Mutating an antibody Fv against Late endosomal/lysosomal adaptor and MAPK and MTOR activator 5

The target was Late endosomal/lysosomal adaptor and MAPK and MTOR activator 5 from Smittium culicis, with this sequence: MIHNNDIETEHAFARLCQDRSLSDVLVTTSDSAVIHCKGELFTPPQVSDLTLLAKESCQLLARNSAASQPPAHPNNIRVSVIVNNLNISLTPINDTLFTIASKLPRQN

The starting Fv, numbered sequentially along its heavy (H:) and light (L:) chains, was: VH: EVQLVESGGGLVQPGGSLRLSCAASGFTFSDYSMSWVRQAPGKGPEWVANIGSSGGRTHYVDSVKGRFTISRDNAKNSLYLQMNSLRAEDTAVYYCAREYPWLGLYDYWGQGTLVTVSS VL: DIQMTQSPSSLSASVGDRVTVTCRASEFIYYSLNWYQQKPGKAPKVLIYAADVLYSGVPSRFSGSGSGTDFTLTISSLQPEDFATYYCQQQSSLPGTFGQGTKLEIK

Co-folded model of the target and the binder:
């Protein structure tokens, strides 16, 4: 079974970069280090905010678990935030965070 | 059955060096950040260093920066701590600990290896 | 670094007592607080994570509460096997820091 690590992360990044609907693709670590980046939307303070949001979302999911089990691996968490006509989606995978941004349709 | 087994501790004089190893099994080692956590006699645990799952990112407590180097070999499922310029205050049991992603939880610990720095 | 201050540093209690231990963070850490139990000669073992979530296999007499800066570990009915030292650990900023510990002695 191949897990999402350096090779899988590079493949996922490349696939996301081919999606023309995405203006930004950001791959970071749990300590806010940038691994891969397409686009210029996210500044260093914003990268730290994304890390915090991902951590808090994982904690919220864990705190709402009905079973007293080891925390579920966060592979199925997706956080979507709408800010200023942008849809920003965060997906934690192992100790990395994939953040993508796309523009919402314009109002006509 | 996650297992973490530390080795390489021992008695060393101040200024000396030791290299600690941690053998991991029972989980996909390359998916996890790892830490070394030490505990001096009669004291609480103190985080020493951590390393990201791929080995590219490392962090150290200020008291060991420049003296200790954390590393990992994902092909060998092994974590290492190279300790140089050892001081008496480095005397502790050193634990290898697995970090659960995003929760910062040390959910599995080894049994520890004792490092004694004494003249 | 975020400092974690535990209180009390030690306490004695009888079997069946309700025991509380507190932990205070020097900065706001939301729910980013874990609790560990350590018996003499052993590695710490996790009890509670994310402030109030009980780790698998931990007896239900253990519970956690709090958010922000002030956190509490409670043992609702103390058992003889609960003799140990208890540590809190923040994980809001890397690397996580531990409190100084609370040693619980059974009368």
């Amino acid at each position: 079974m191949i897990h999402n690590n350096d090779i899988e992360t590079e493949h996922a990044f490349a696939r996301l970069c081919q999606d023309r609907s995405l203006s930004d693709v950001l791959v970071t670590t749990s300590d806010s280090a940038v691994i891969h980046c397409k686009g210029e939307l996210f500044t260093p303070p914003q990268v730290s905010d994304l890390t915090l949001l991902a951590k808090e979302s994982c904690q919220l999911l864990a705190r709402n678990s009905a079973a007293s089990q080891p925390p579920a691996h966060p592979n199925n968490i997706r956080v979507s935030v709408i800010v200023n006509n942008l849809n920003i989606s965060l997906t934690p995978i192992n100790d990395t965070l994939f953040t993508i941004a796309s523009k919402l349709p314009r109002q006509n | 059955e996650v297992q973490l087994v530390e080795s390489g501790g021992g008695l060393v004089q101040p200024g000396g060096s030791l290299r600690l190893s941690c053998a991991a099994s029972g989980f996909t080692f390359s998916d996890y950040s790892m830490s070394w956590v030490r505990q001096a006699p009669g004291k609480g645990p103190e985080w020493v260093a951590n390393i990201g799952s791929s080995g590219g990112r490392t962090h150290y407590v200020d008291s060991v920066k420049g003296r200790f180097t954390i590393s990992r070999d994902n092909a060998k499922n092994s974590l290492y701590l190279q300790m140089n310029s050892l001081r008496a205050e480095d005397t502790a049991v050193y634990y290898c600990a697995r970090e659960y992603p995003w929760l910062g939880l040390y959910d599995y610990w080894g049994q520890g290896t004792l490092v004694t720095v004494s003249s | 670094d975020i400092q974690m201050t535990q209180s009390p540093s030690s306490l004695s209690a009888s079997v069946g007592d309700r025991v509380t231990v507190t932990c205070r963070a020097s900065e706001f850490i939301y729910y980013s607080l874990n609790w560990y139990q350590q018996k003499p000669g052993k590695a710490p073992k996790v009890l509670i994570y994310a402030a109030d979530v009980l780790y698998s296999g931990v007896p239900s007499r253990f519970s956690g509460s709090g958010s922000g800066t002030d956190f509490t570990l409670t043992i609702s009915s103390l058992q003889p096997e609960d003799f140990a030292t208890y540590y809190c650990q923040q994980q809001s900023s890397l690397p996580g820091t531990f409190g100084q510990g609370t040693k619980l002695e059974i009368k």

All structures and binding effects here are model predictions, and experiments might show otherwise.

The first variant, H:P101L in CDR-H3, was less likely to bind than the starting template, by the model. Proline had rested against target P74, whereas leucine reached toward target S30 and D95, and neighboring H:W102 lost its contact with D95 (residues without a prefix are the target's). Proline restricts the backbone, so it may have helped to hold the loop in shape.

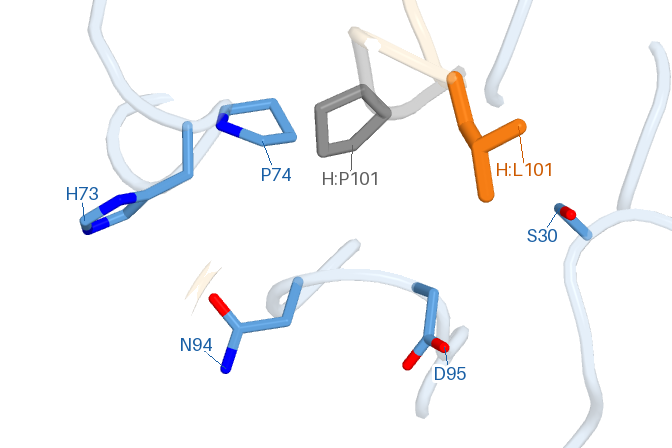
H:P101L near target S30, P74 and D95, with the old side chain gray, the new one orange and target residues blue. These views use one predicted model apiece and draw its polar contacts as dashes; some don't hold up in repeat predictions, and the text doesn't count them.

H:S53T, in CDR-H2, left predicted binding about the same and was not kept. Serine had hydrogen-bonded to the loop residue D95 through both backbone and side chain. Threonine merely lay against it, and the contacts did not explain why losing those bonds cost so little.

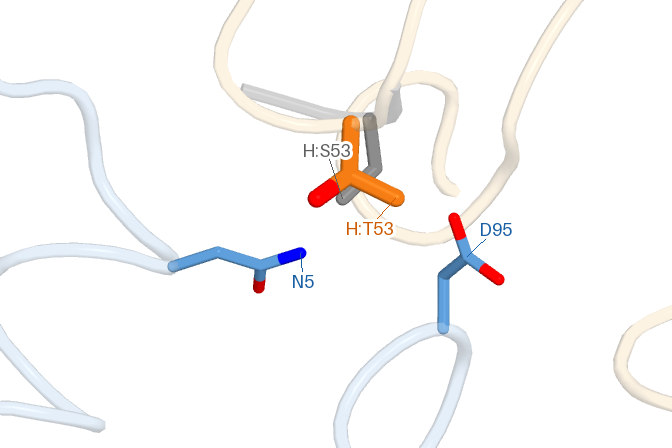
H:S53T with target N5 and D95.

Together, H:Y100H, H:P101G and L:A50S were disfavored by the calculation. Tyrosine had leaned on P71 and A72 and hydrogen-bonded to the backbone from P71 to H73; histidine retained only the bond to P71. Glycine gave up the P74 contact, and serine in CDR-L2 only grazed Q59 and R63. Each position lost contact, so no single mutation could be blamed.

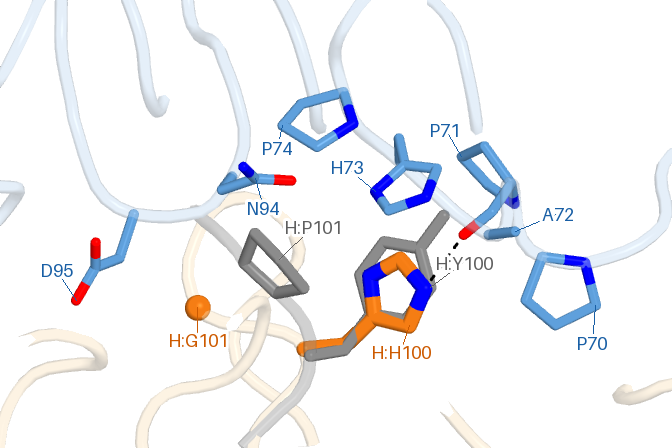
H:Y100H and H:P101G beside the target loop from P70 to P74.

H:D31R in CDR-H1 made no real difference to the prediction. Both side chains lay against N94, and tolerance of the reversed charge suggested that charge mattered little here.

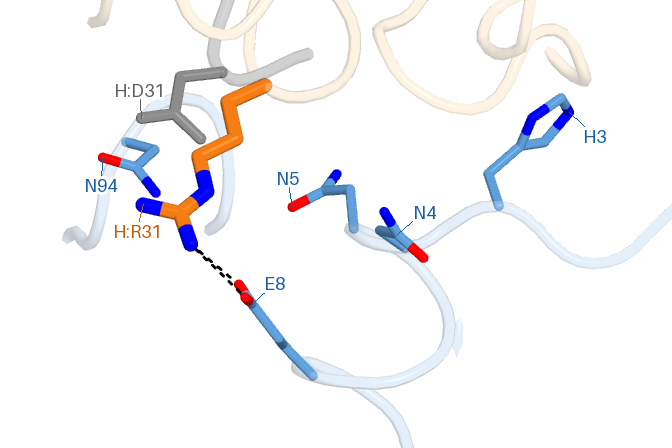
H:D31R with target N5, E8 and N94.

The combination of H:L103I, L:Y30W and L:S32N was predicted to weaken binding. Leucine in CDR-H3 had fitted against C58, Q59 and P71, but isoleucine, which branches closer to the backbone, made only a backbone hydrogen bond to Q59. In CDR-L1, tryptophan scarcely reached E56, where tyrosine had covered both L52 and E56, while asparagine preserved serine's bond to Q59. Poorer packing along this target helix was a plausible cause.

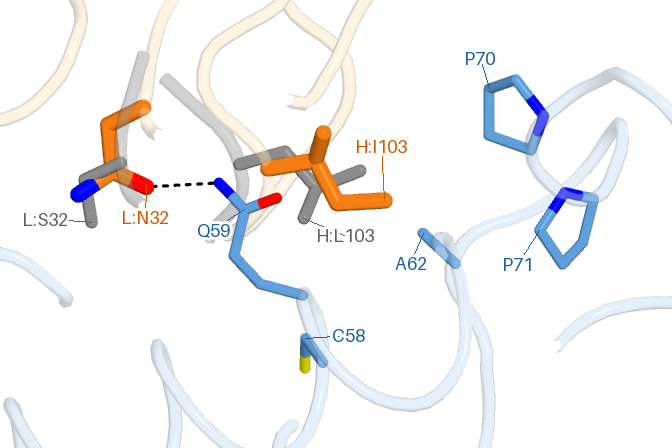
H:L103I and L:S32N near target C58, Q59, A62 and P71.

With L:S92K in CDR-L3, the calculation was essentially unmoved, and the template stayed. The residue went from brushing K55 to hydrogen-bonding with it, but through its backbone, which needs no lysine. Elsewhere, H:Y100 lost its bond to H73 and L:Y55 its contact with P71.

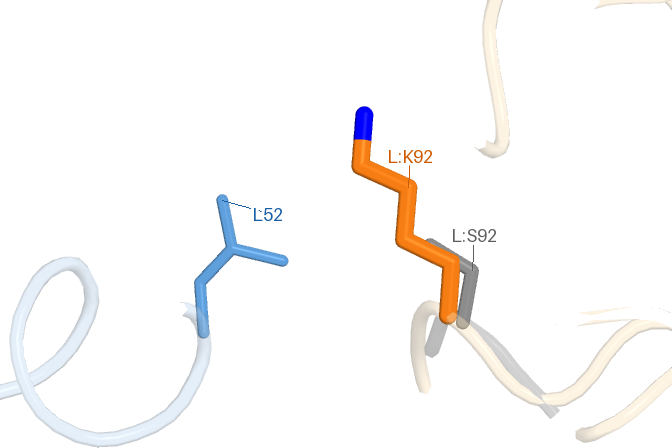
L:S92K with target L52.

A variant carrying H:S30G, L:S32L and L:Y49G was far less likely to bind, by the model. It could not be placed reliably on the target, so its new contacts were unknown. In the template, H:S30 only skimmed N5, but L:S32 hydrogen-bonded to Q59 and the framework residue L:Y49 lay against A62 and P71. Removing that hydroxyl and that ring seemed the likelier source of harm, although neither change was tested alone.

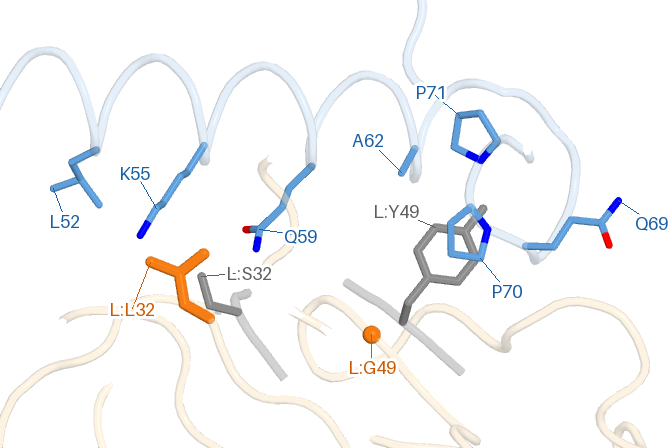
L:S32L and L:Y49G near target Q59, A62, P70 and P71.

H:S54V in CDR-H2 was favored by the calculation and became the template. Serine had touched D6, whereas valine settled against N5 and the strand residues I35 and T96, and adjacent H:G55 gained a backbone hydrogen bond to D6. A compact nonpolar side chain probably suited the surface offered by isoleucine and threonine, even though H:Y100 lost its bond to H73.

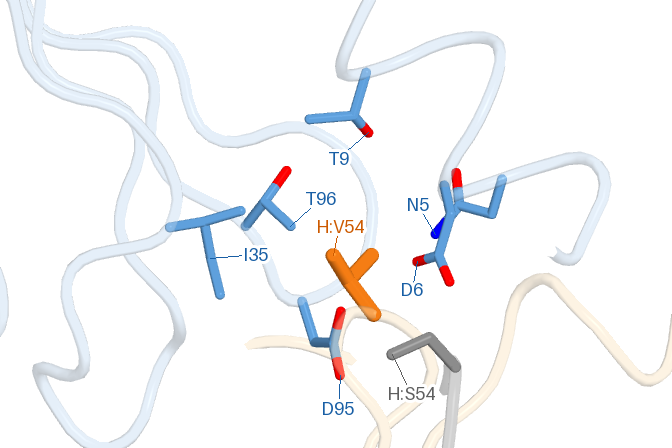
H:S54V with target N5, D6, I35 and T96.

L:Y30H was neutral by the score and was not adopted. In this template the tyrosine made only glancing contact with E56, as did histidine, so there was apparently little to lose.

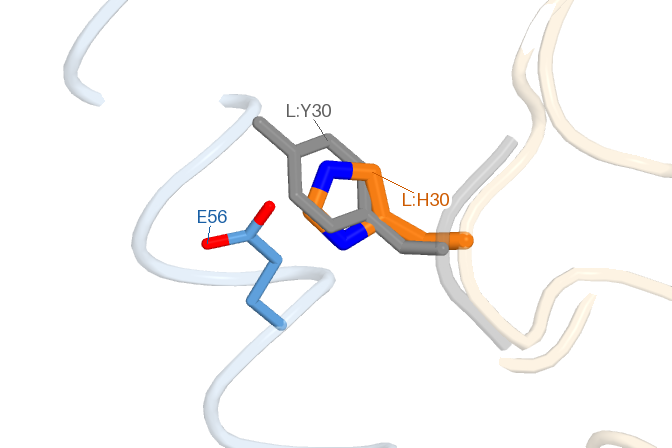
L:Y30H with target E56.

For H:G55L, predicted binding was level with the template, which was retained. Leucine kept the backbone bond to D6 and added a nonpolar contact with I35. However, H:Y100 no longer leaned on P71, nor H:W102 on D95 and T96, which may have offset the gain.

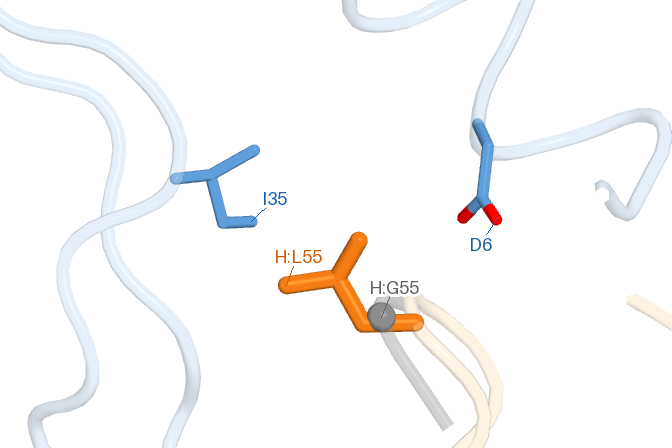
H:G55L with target D6 and I35.

H:V54F proved inferior by the score. Phenylalanine kept valine's contacts with N5, I35 and T96 and extended to D6 and T9, but the salt bridge between H:R57 and target D31 disappeared. The large ring may have shifted CDR-H2, gaining surface at the expense of a charge pair.

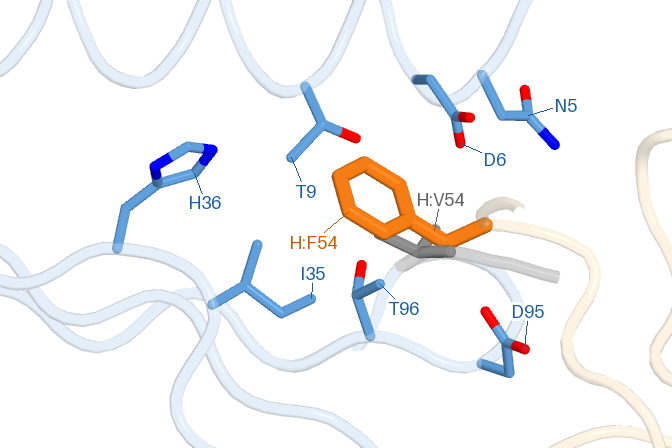
H:V54F among target N5, D6, T9, I35 and T96.

H:G52L, also in CDR-H2, was predicted to strengthen binding and joined H:S54V in the template. Glycine had hardly reached D95, while leucine lay against both D31 and D95. H:V54 moved from T96 to D95, and framework H:R72 met target histidine H3, although H:W102 lost touch with D95 and T96. Leucine cannot pair with aspartate's charge, so the benefit probably came from filling space between these target loops.

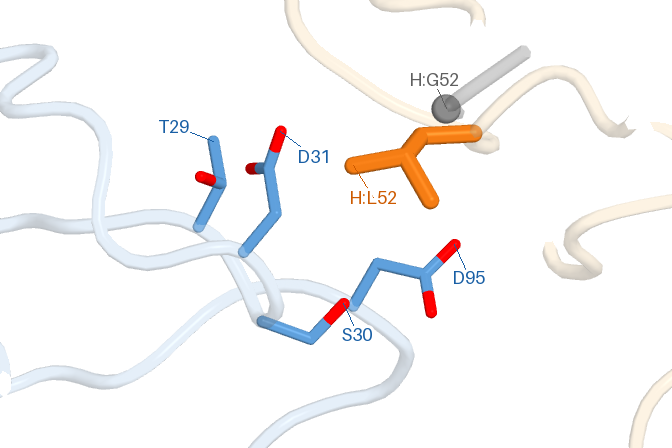
H:G52L with target T29, S30, D31 and D95.

The calculation disfavored L:V53D in CDR-L2. Valine had sat against the helix residues A62 and R63. Aspartate stayed on R63 and hydrogen-bonded to its backbone, but lost A62 and formed no salt bridge, and L:Y30 lost contact with E56. With L:D52 already paired to R63, a further acid probably offered less than the nonpolar contact it replaced.

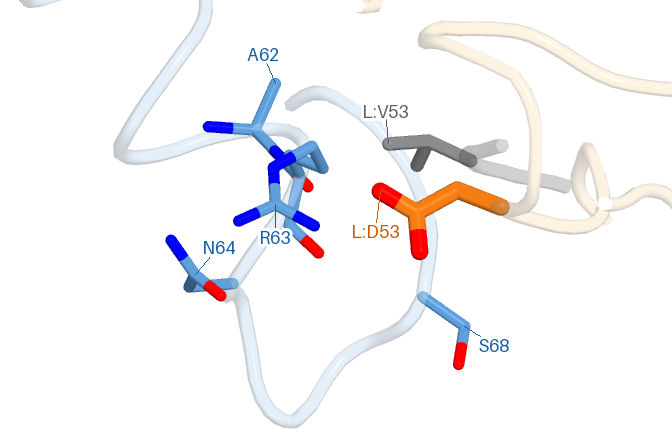
L:V53D with target A62 and R63.

Combining L:Y30H, L:S92R and L:S93R produced no clear change in predicted binding, and the template stood. Histidine hydrogen-bonded to E56, which tyrosine had simply touched. L:R92 kept the backbone bond to K55 and added a salt bridge to E56, while L:R93 found no lasting partner in place of serine's faint contact with K55. Such polar pairs compete with water, which may explain why they brought no net gain.

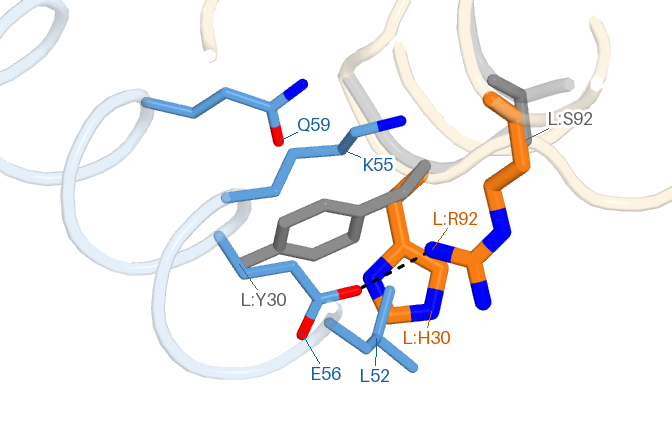
L:S92R and L:Y30H near target K55 and E56.

The variant with H:G55L, H:L105Y and L:Y30H was superior by the score and became the template. H:L55 again kept the backbone bond to D6 and reached I35. Tyrosine in CDR-H3 brushed P70, where leucine had made no consistent contact, and L:H30 lay against E56 as its predecessor had. H:V54 gained T29, while H:R72 left target H3. H:G55L and L:Y30H had each been neutral alone, but on an earlier template, and H:L105Y was never isolated, so the gain could be credited only to the set.

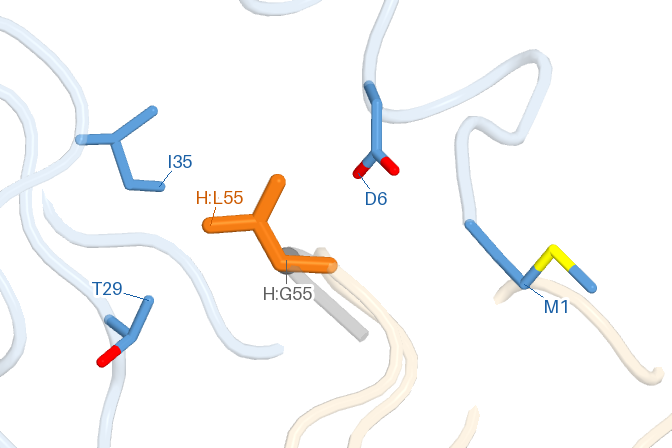
H:G55L with target D6, T29 and I35.

H:L55M neither raised nor lowered predicted binding appreciably, and leucine was kept. Methionine made the same backbone bond to D6 and the same contact with I35, suggesting that either nonpolar chain could serve.

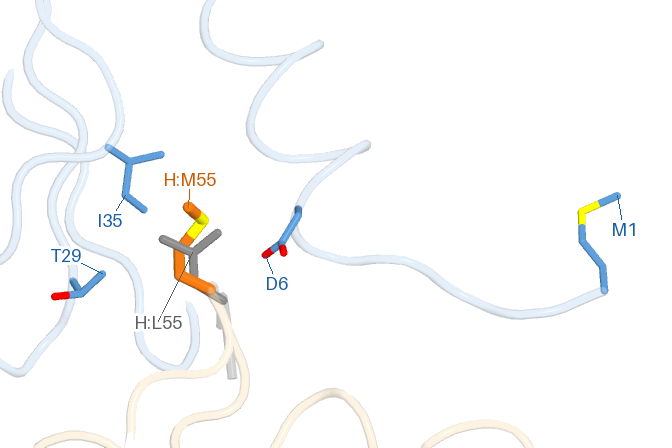
H:L55M with target D6, T29 and I35.

The best design overall carried H:G52L, H:S54V, H:G55L, H:L105Y and L:Y30H. It had a confidently modeled interface and was far more likely to bind than the starting Fv, by the model. Its sequence was: VH: EVQLVESGGGLVQPGGSLRLSCAASGFTFSDYSMSWVRQAPGKGPEWVANILSVLGRTHYVDSVKGRFTISRDNAKNSLYLQMNSLRAEDTAVYYCAREYPWLGYYDYWGQGTLVTVSS VL: DIQMTQSPSSLSASVGDRVTVTCRASEFIHYSLNWYQQKPGKAPKVLIYAADVLYSGVPSRFSGSGSGTDFTLTISSLQPEDFATYYCQQQSSLPGTFGQGTKLEIK

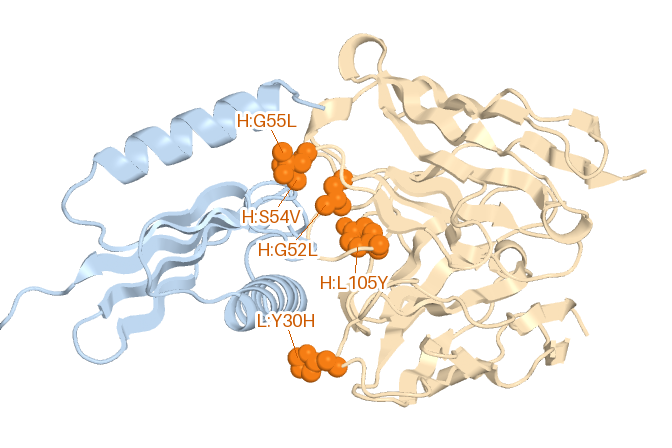
The final complex, with the target pale blue, the binder pale orange and side chains that differ from the start as orange spheres.

At the center of the interface, the predictions favored keeping the original CDR-H3 core of H:Y100, H:P101 and H:L103, the first two against the target's proline-rich loop and the leucine against C58, Q59 and A62. H:W102 was never mutated, but its broad contact with S30, the helix from T51 to C58, P92 and L97 suggested an anchoring role for a large aromatic residue.

The clearest predicted gains came from moderate nonpolar side chains in CDR-H2, leucine at H:52 and valine at H:54, facing T29, D31 and D95. Leucine or methionine fitted at H:55 against I35. Polar contacts surrounded these, with H:R57 and H:H59 bonding to D31, and H:S33 and H:S53 to D95. On the light chain, the favored designs retained a small hydrogen-bonding residue at L:32 for Q59, an aromatic ring at L:49, an acid at L:52 for R63 and valine at L:53.

The predictions argued against replacing H:P101 with leucine, enlarging H:54 to phenylalanine or putting aspartate at L:53, and, as part of combined changes, against stripping contacts from H:100, H:103, L:32 and L:49. Added positive charge at H:31, L:92 or L:93 brought no predicted advantage.